One asparagine stands out on this target. It sits partway along a helix whose neighbouring contact residues are mostly alanine, leucine and methionine, so a binder meets one polar group in the middle of a greasy strip. The target is a bacterial cobalamin-binding protein, cobalamin being vitamin B12. The binder is a 75-residue, three-helix minibinder. Every structure and every change in binding described here is a computed prediction; nothing has been measured.

Target sequence: MIFRDGILFVPEVLLAANAMKAGMALLEPILSASGVEPIATMVIGTVKGDIHDIGQKLVGMMMEGAGVEVFNLGVNTDKDEYIDALEKHDATILGMSALLTTTMPYMKVVVDELKARGIRDKYIIMVGGAPLNDEFAEHVGADAYCMDAGSAVETMKKLVAARN

Starting binder sequence: SNPALDEMLRAIPEIGEKFRRIDRRNLGKEGARHKQETIDLARKVIRLVEEGKISKEDVPKLILAFREEIKRLGQ

The asparagine is the target's N18. In the starting model, the binder's K35, on helix 2, hydrogen-bonds to it. Near the start of the same target helix, E12 forms a salt bridge with the binder's R24. Around these two polar points the contacts are greasy: the binder's F19, L27, A42, I63 and F66 lie against target residues such as L15, A19, M20 and L27. This starting design is the first reference.

## Mutant 1: F19E, R24A, L27R, A42F

Swap in F19E, R24A, L27R and A42F together, and the binder is predicted to end up much weaker. In the reference, F19 (helix 1) covers the target's L15, A16 and A19, L27 (helix 2) rests on E12 and L15, and A42 (helix 2) fits against G23, L26 and L27. R24, in the loop between helices 1 and 2, pairs with E12. The mutant has no reliable modelled pose, so there are no new contacts to read. A likely factor is charge placed on a greasy surface by E19 and R27, but the four mutations can't be separated. The reference stays.

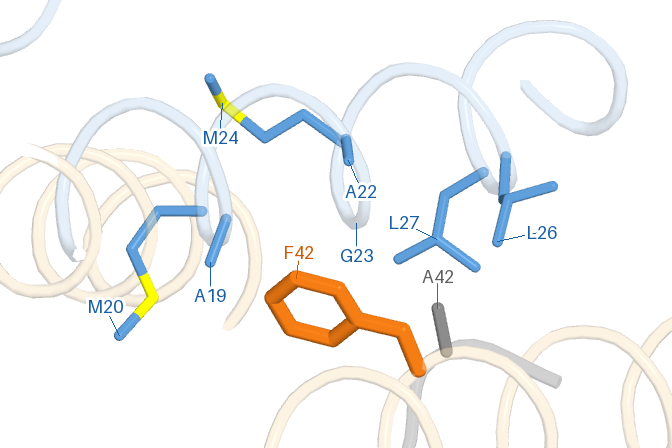
A42F from mutant 1, laid onto the earlier design's pose, with the old side chain in gray, the new one in orange and the target's A19, M20, A22, G23, M24, L26 and L27 in blue. In every panel, a dashed line is a polar contact in that particular model; only those that persist from model to model count as bonds in the text.

## Mutant 2: L27H

It is L27H alone that is being evaluated, and the resulting binder is predicted to be a far looser binder of the target than the reference. L27 touches the target's E12 and L15 from the start of helix 2. Histidine is more polar than leucine, so a poorer match to L15 is a reasonable inference, at least in this version of the binder. Again the model gives no dependable pose to check it against. The reference stays.

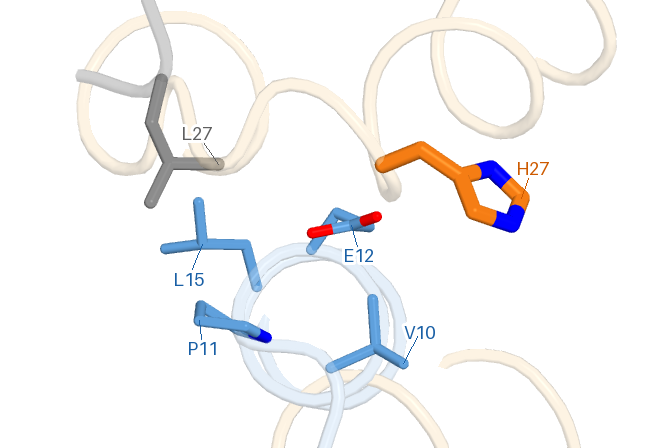
L27H laid onto the earlier design's pose, with the target's V10, P11, E12 and L15.

## Mutant 3: F19Y

F19Y in the binder is expected to lower affinity for the target, by a plain margin. Yet the listed contacts don't change: Y19 still lies on the target's L15, A16 and A19, just as F19 does. The mutation only adds a hydroxyl to the ring. That polar group may sit less comfortably beside greasy neighbours, but the contacts themselves don't explain the drop. The reference keeps F19.

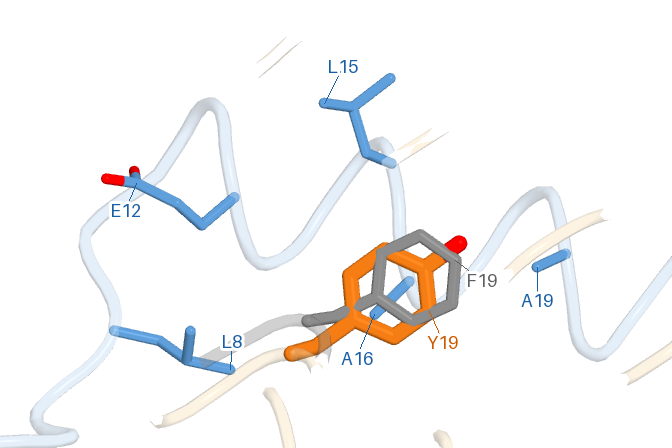
F19Y beside the target's L8, E12, L15, A16 and A19.

## Mutant 4: F19W, L27M, K35Y, A42D

If F19W, L27M, K35Y and A42D are applied to the binder together, binding is predicted to go down, and by a lot. Two of these positions are new in character. K35 gives up the lysine that hydrogen-bonds to the target's N18 and rests on A19, and A42 becomes an acid facing G23, L26 and L27. A negative charge against that greasy patch is a plausible cost. With no trustworthy pose and four mutations at once, the blame can't be divided. The reference is unchanged.

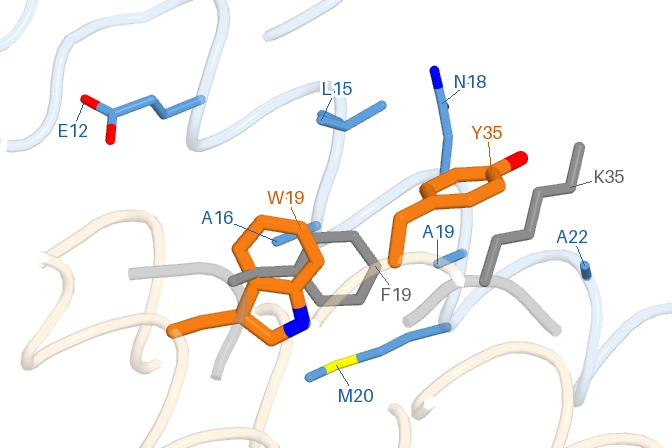
F19W and K35Y from mutant 4, with the target's E12, L15, A16, N18, A19, M20 and A22.

## Mutant 5: R67W

R67W leaves the binder a stronger binder, by prediction, with a plain gain. R67 sits on helix 3 and lies only against the target's M24. W67 instead covers M20, I54 and L58, and the whole pose shifts slightly to suit. Elsewhere the binder's L27 trades E12 for P11, and I15 and T38 both let go of M20. The likely reason is that a large aromatic side chain suits this greasy pocket better than a charged one. R67W is carried forward, and the reference now has W67.

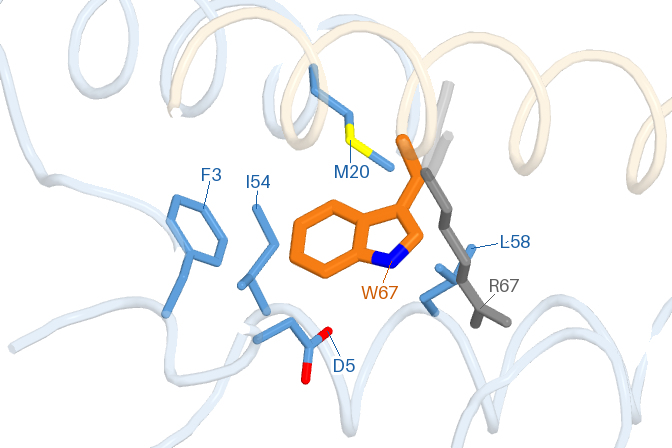
R67W, with the old binder laid onto the new pose, and the target's F3, D5, M20, I54 and L58.

## Mutant 6: F19Y, L27H, T38Y, I63L

Quick pass on F19Y, L27H, T38Y and I63L together: the set seems to help binding, in a plain predicted gain. Y19 keeps the target's L15 and A16 but loses A19. H27 holds L15 and drops P11. Y38, on helix 2, stays on A19. L63, on helix 3, keeps M24, L27, L58 and M61 and adds M20. F66 also picks up A16 and A19.

F19Y and L27H each lost when tried alone in the starting design, so their effect seems to depend on the background or on their companions. Nothing here isolates which mutation helps. All four are carried forward.

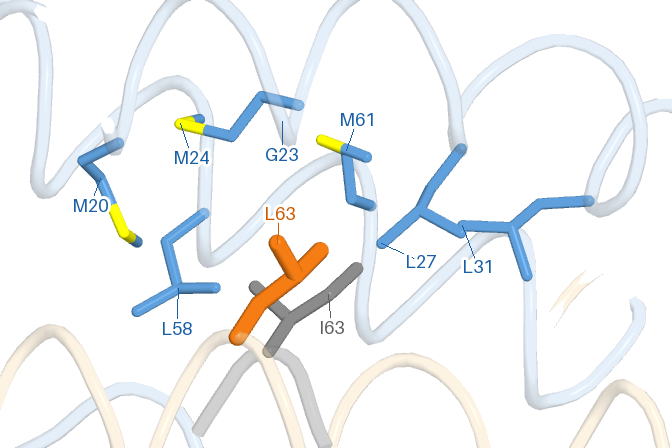
I63L from mutant 6, with the target's M20, G23, M24, L27, L31, L58 and M61.

## Mutant 7: A11E, Y19F, K35E, I46A

Swap in A11E, Y19F, K35E and I46A, and the binder is predicted to end up binding about like the reference. Position 11, on helix 1, has no steady target contact before or after. F19 regains the target's A19. E35 still rests on A19 but gives up the hydrogen bond to N18, and A46 is too small to do more than graze L26, L27 and I30, which I46 covers well. Gains and losses may cancel, though the contacts can't show how. Without a gain, the reference stays.

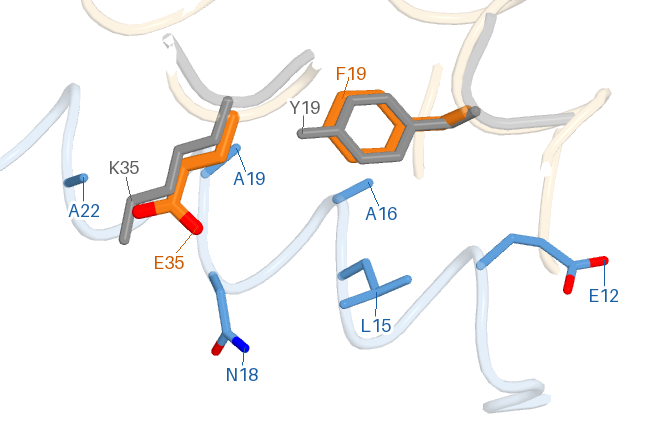
Y19F and K35E from mutant 7, with the target's E12, L15, A16, N18, A19 and A22.

## Mutant 8: G74V

It is G74V that is being evaluated, and the resulting binder is predicted to be a plainly looser binder of the target than the reference. G74, near the end of helix 3, makes a backbone-to-backbone hydrogen bond with the target's L8. V74 loses it and only grazes V13. The pose shifts: Y19 comes off L15 and A16, K35 loses N18, and H34 moves onto A16 and A19. The inferred reason is size, since glycine leaves room here that a branched side chain fills. G74 stays.

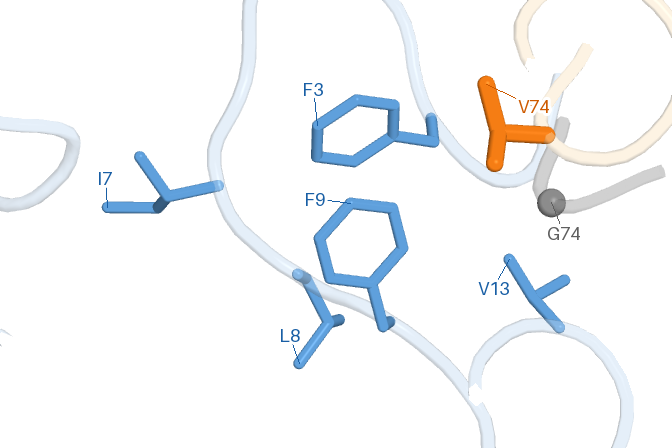
G74V beside the target's F3, I7, L8, F9 and V13.

## Mutant 9: E57Y, V59E, I70F, K71I

E57Y, V59E, I70F and K71I in the binder are together expected to lower affinity for the target sharply. All four sit on helix 3. In the reference, V59 lies on the target's L27, I30 and L31, I70 on A16 and M20, and K71 on I7, while E57 only skims G65 and K157. Putting an acid at 59, against three greasy residues, is the most obvious suspect. That remains an inference, because the model finds no reliable pose and the mutations come as a set. The reference stays.

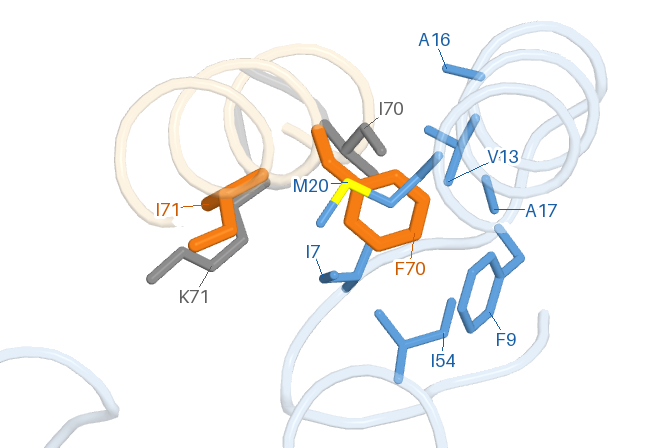
I70F and K71I from mutant 9, laid onto the earlier design's pose, with the target's I7, F9, V13, A16, A17, M20 and I54.

## Mutant 10: W67M

If W67M is applied to the binder, binding is predicted to go down by a large margin. W67 covers the target's I7, I54 and L58; M67 keeps only L58. Further away, K35 loses its hydrogen bond to N18, I46 comes off L27, and V59 comes off I30. Methionine is greasy too, so the likely loss is the broad aromatic surface rather than hydrophobic character. W67 stays in the reference.

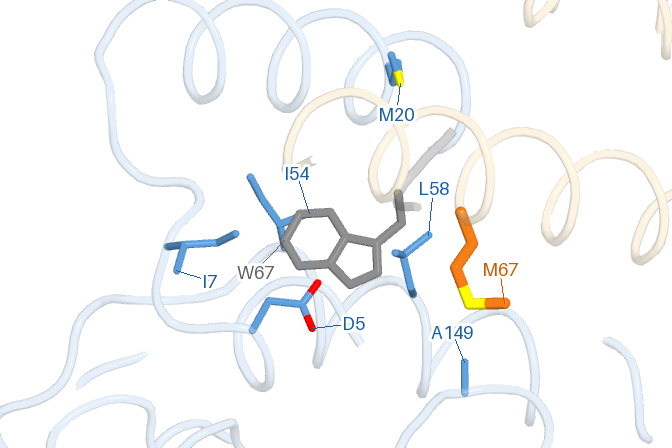
W67M with the target's D5, I7, M20, I54, L58 and A149.

## Mutant 11: Y19W, K35L, A42V, F66L

Y19W, K35L, A42V and F66L leave the binder a much weaker binder, by prediction. W19 leaves the target's L15 and A16 for E12. L35 gains greasy contact with L15 but no longer hydrogen-bonds to N18. V42 touches more than A42 did, adding G23 and L26 to L27. L66 keeps M20 but loses A16 and A19, and the salt bridge between R24 and E12 disappears. Losing an aromatic ring at 66 and a charge at 35 may both matter, but the set doesn't separate them. The reference is unchanged.

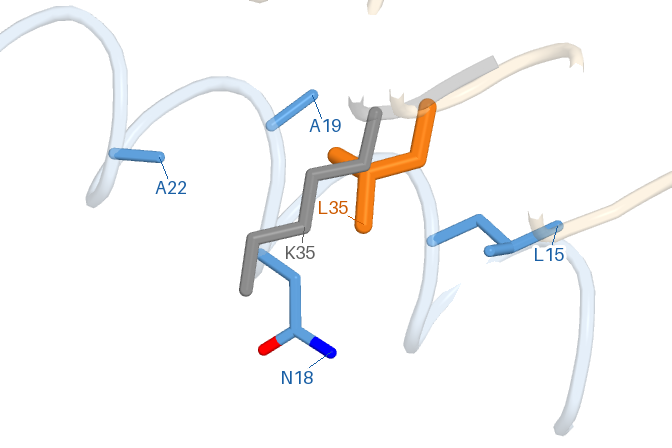
K35L from mutant 11, with the target's L15, N18, A19 and A22.

## Mutant 12: A42W

Quick pass on A42W: it seems to hurt binding, by a plain predicted margin. This time position 42 changes alone. A42 touches the target's L27, and W42 adds G23. Meanwhile K35 loses its hydrogen bond to N18, Y19 comes off A16, and V49 comes off I30. The inference is that tryptophan is too bulky for a spot where helix 2 runs close to the target, so its own extra contact costs others. A42 stays.

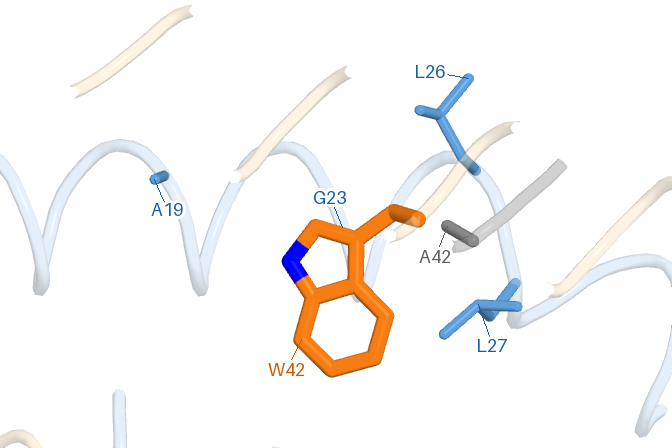
A42W with the target's A19, G23, L26 and L27.

## Mutant 13: L63F

Swap in L63F, and the binder is predicted to end up plainly weaker. L63 reaches the target's M20, M24, L27, L58 and M61. F63 keeps M24, L27 and M61, gives up M20 and L58, and turns to L31 and M62. The number of neighbours hardly changes, but K35 loses N18 and F66 loses A19. A likely reading is that the larger, rigid ring fits less well than leucine among these side chains. L63 stays in the reference.

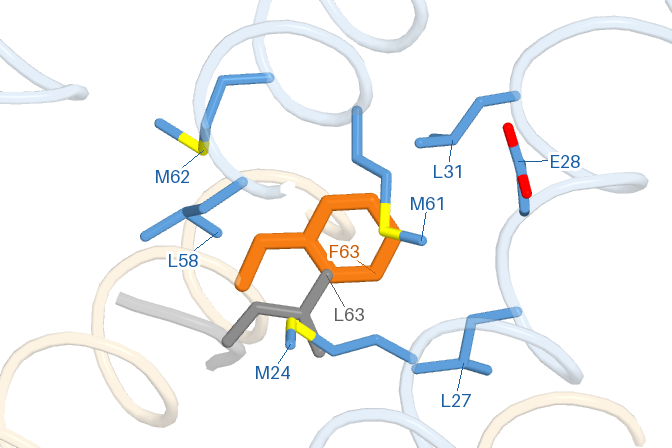
L63F with the target's M24, L27, E28, L31, L58, M61 and M62.

## Mutant 14: K35F

It is K35F that is being evaluated, and the resulting binder is predicted to be a far looser binder of the target than the reference. K35 hydrogen-bonds to the target's N18 while its chain rests on A19. Phenylalanine can't make that bond. The lost bond can't be the whole story, since E35 also lacked it in mutant 7 without a net loss; a bulky ring may add its own cost. No reliable pose is available to test this. K35 stays.

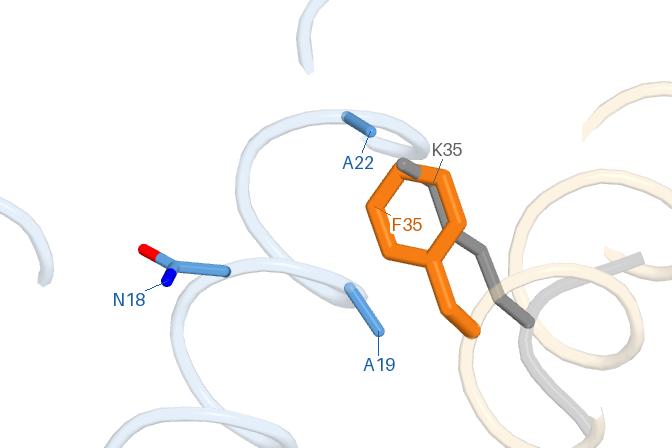
K35F with the target's N18, A19 and A22.

## Mutant 15: K71Y

K71Y in the binder is expected to lower affinity for the target, and by a lot. K71, late on helix 3, lies against the target's I7. Y71 makes no steady contact, and the pose shifts much as it does with G74V: Y19 leaves L15 and A16, K35 loses N18, and H34 moves onto A16 and A19. The bulkier ring probably doesn't fit where the lysine lies. The reference keeps K71.

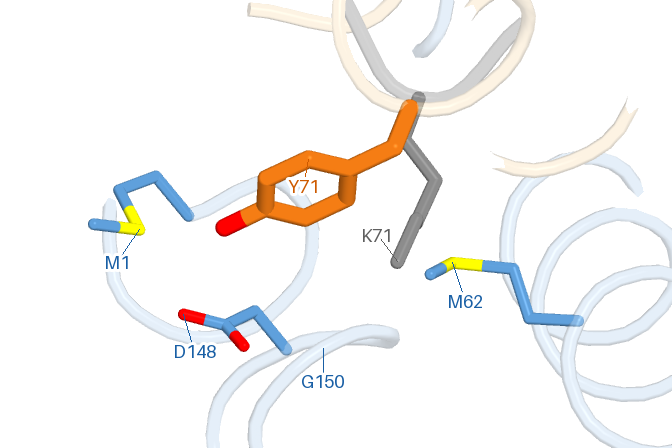
K71Y, with the old binder laid onto the new pose, and the target's M1, M62, D148 and G150.

## Mutant 16: V49F

If V49F is applied to the binder, binding is predicted to go up, by a plain margin. V49, near the end of helix 2, touches the target's I30, and F49 touches the same residue. The visible gains are next door: the side chain of K56 now hydrogen-bonds to the backbone of L31 and rests on L31 and G65. In exchange, A42 comes off L27 and V59 comes off I30. A larger greasy ring over I30 is the likely benefit. V49F is carried forward into the reference.

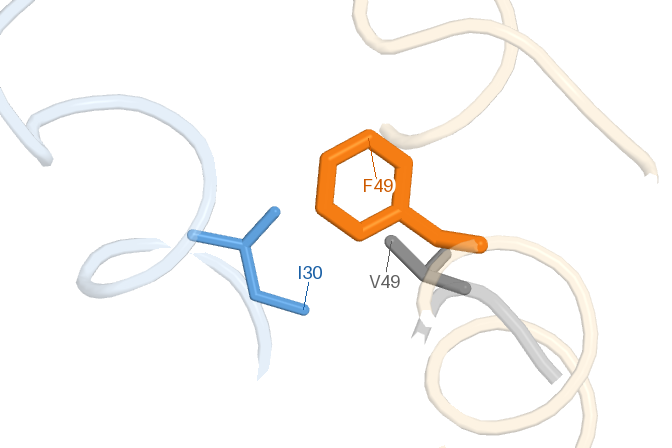
V49F beside the target's I30.

## Mutant 17: A4I, F49V, W67A, L73I

A4I, F49V, W67A and L73I leave the binder a much weaker binder, by prediction. A67 merely skims the target's L58, where W67 covers I7, M20, I54, G55 and L58. V49 still touches I30, but K56 loses its bond to the backbone of L31. I73 settles on V13, and position 4 has no steady contact either way. Losing the tryptophan's large surface is the likeliest cost, and it agrees with W67M, though this set doesn't isolate it. The reference stays.

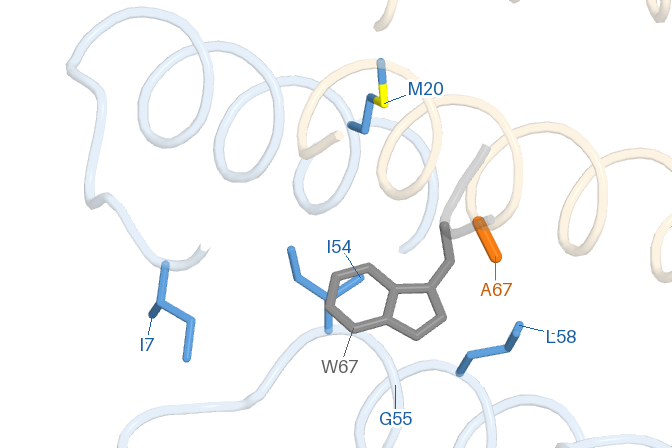
W67A from mutant 17, with the target's I7, M20, I54, G55 and L58.

## Mutant 18: K35Y

Quick pass on K35Y: it seems to hurt binding badly, by prediction. Y35 rests on the target's A19 and A22, one more greasy neighbour than K35 has, but it doesn't bond to N18. The binder's E57 also moves away from the like-charged E154, which should help if anything. As with K35F, an aromatic ring appears to be a poor trade for the lysine here. K35 stays.

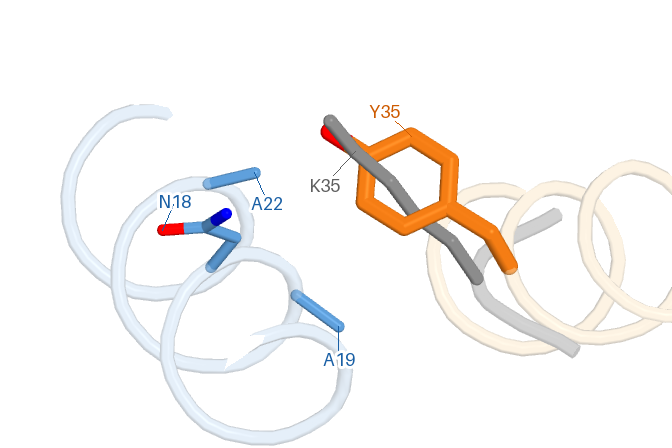
K35Y with the target's N18, A19 and A22.

## The design that remains

The best design is the one from mutant 16. It carries F19Y, L27H, T38Y, V49F, I63L and R67W, and is predicted to bind far better than the start.

Final binder sequence: SNPALDEMLRAIPEIGEKYRRIDRRNHGKEGARHKQEYIDLARKVIRLFEEGKISKEDVPKLLLAFWEEIKRLGQ

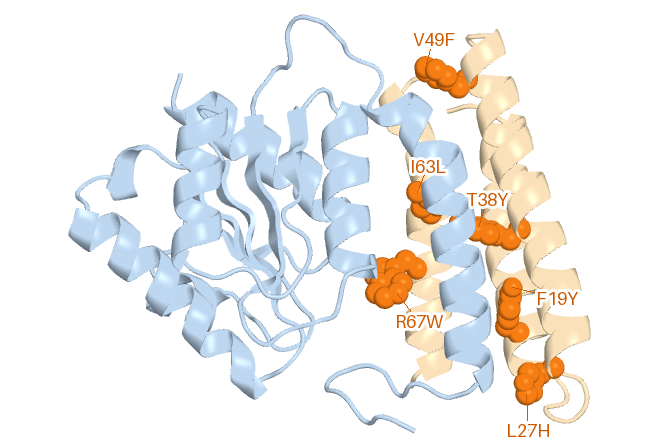
The whole final complex, with the target in pale blue, the binder in pale orange and the side chains that differ from the start as orange spheres.

## What this target wants from a binder

The predictions favor a broad greasy surface on helix 3. Position 67 wants tryptophan, over the target's I7, M20, I54, G55 and L58; arginine, methionine and, within a set, alanine all fare worse. Position 63 favors leucine over phenylalanine. On helix 2, phenylalanine at 49 suits I30 better than valine does.

Position 35 favors lysine beside N18 and A19. Both aromatics tried there alone cost a great deal, while glutamate was tolerated within a set. Position 42 is best kept small: tryptophan alone hurts, and every set that enlarged or charged it lost. Position 74 favors glycine, which bonds through its backbone to L8, and position 71 favors lysine over tyrosine.

Some questions stay open. Tyrosine at 19 and histidine at 27 lose alone in the starting design but belong to a set that gains later, so their value depends on context. Acids facing the greasy patch, at 42 or 59, appear only in losing sets; avoiding them is sensible but not proven by these trials.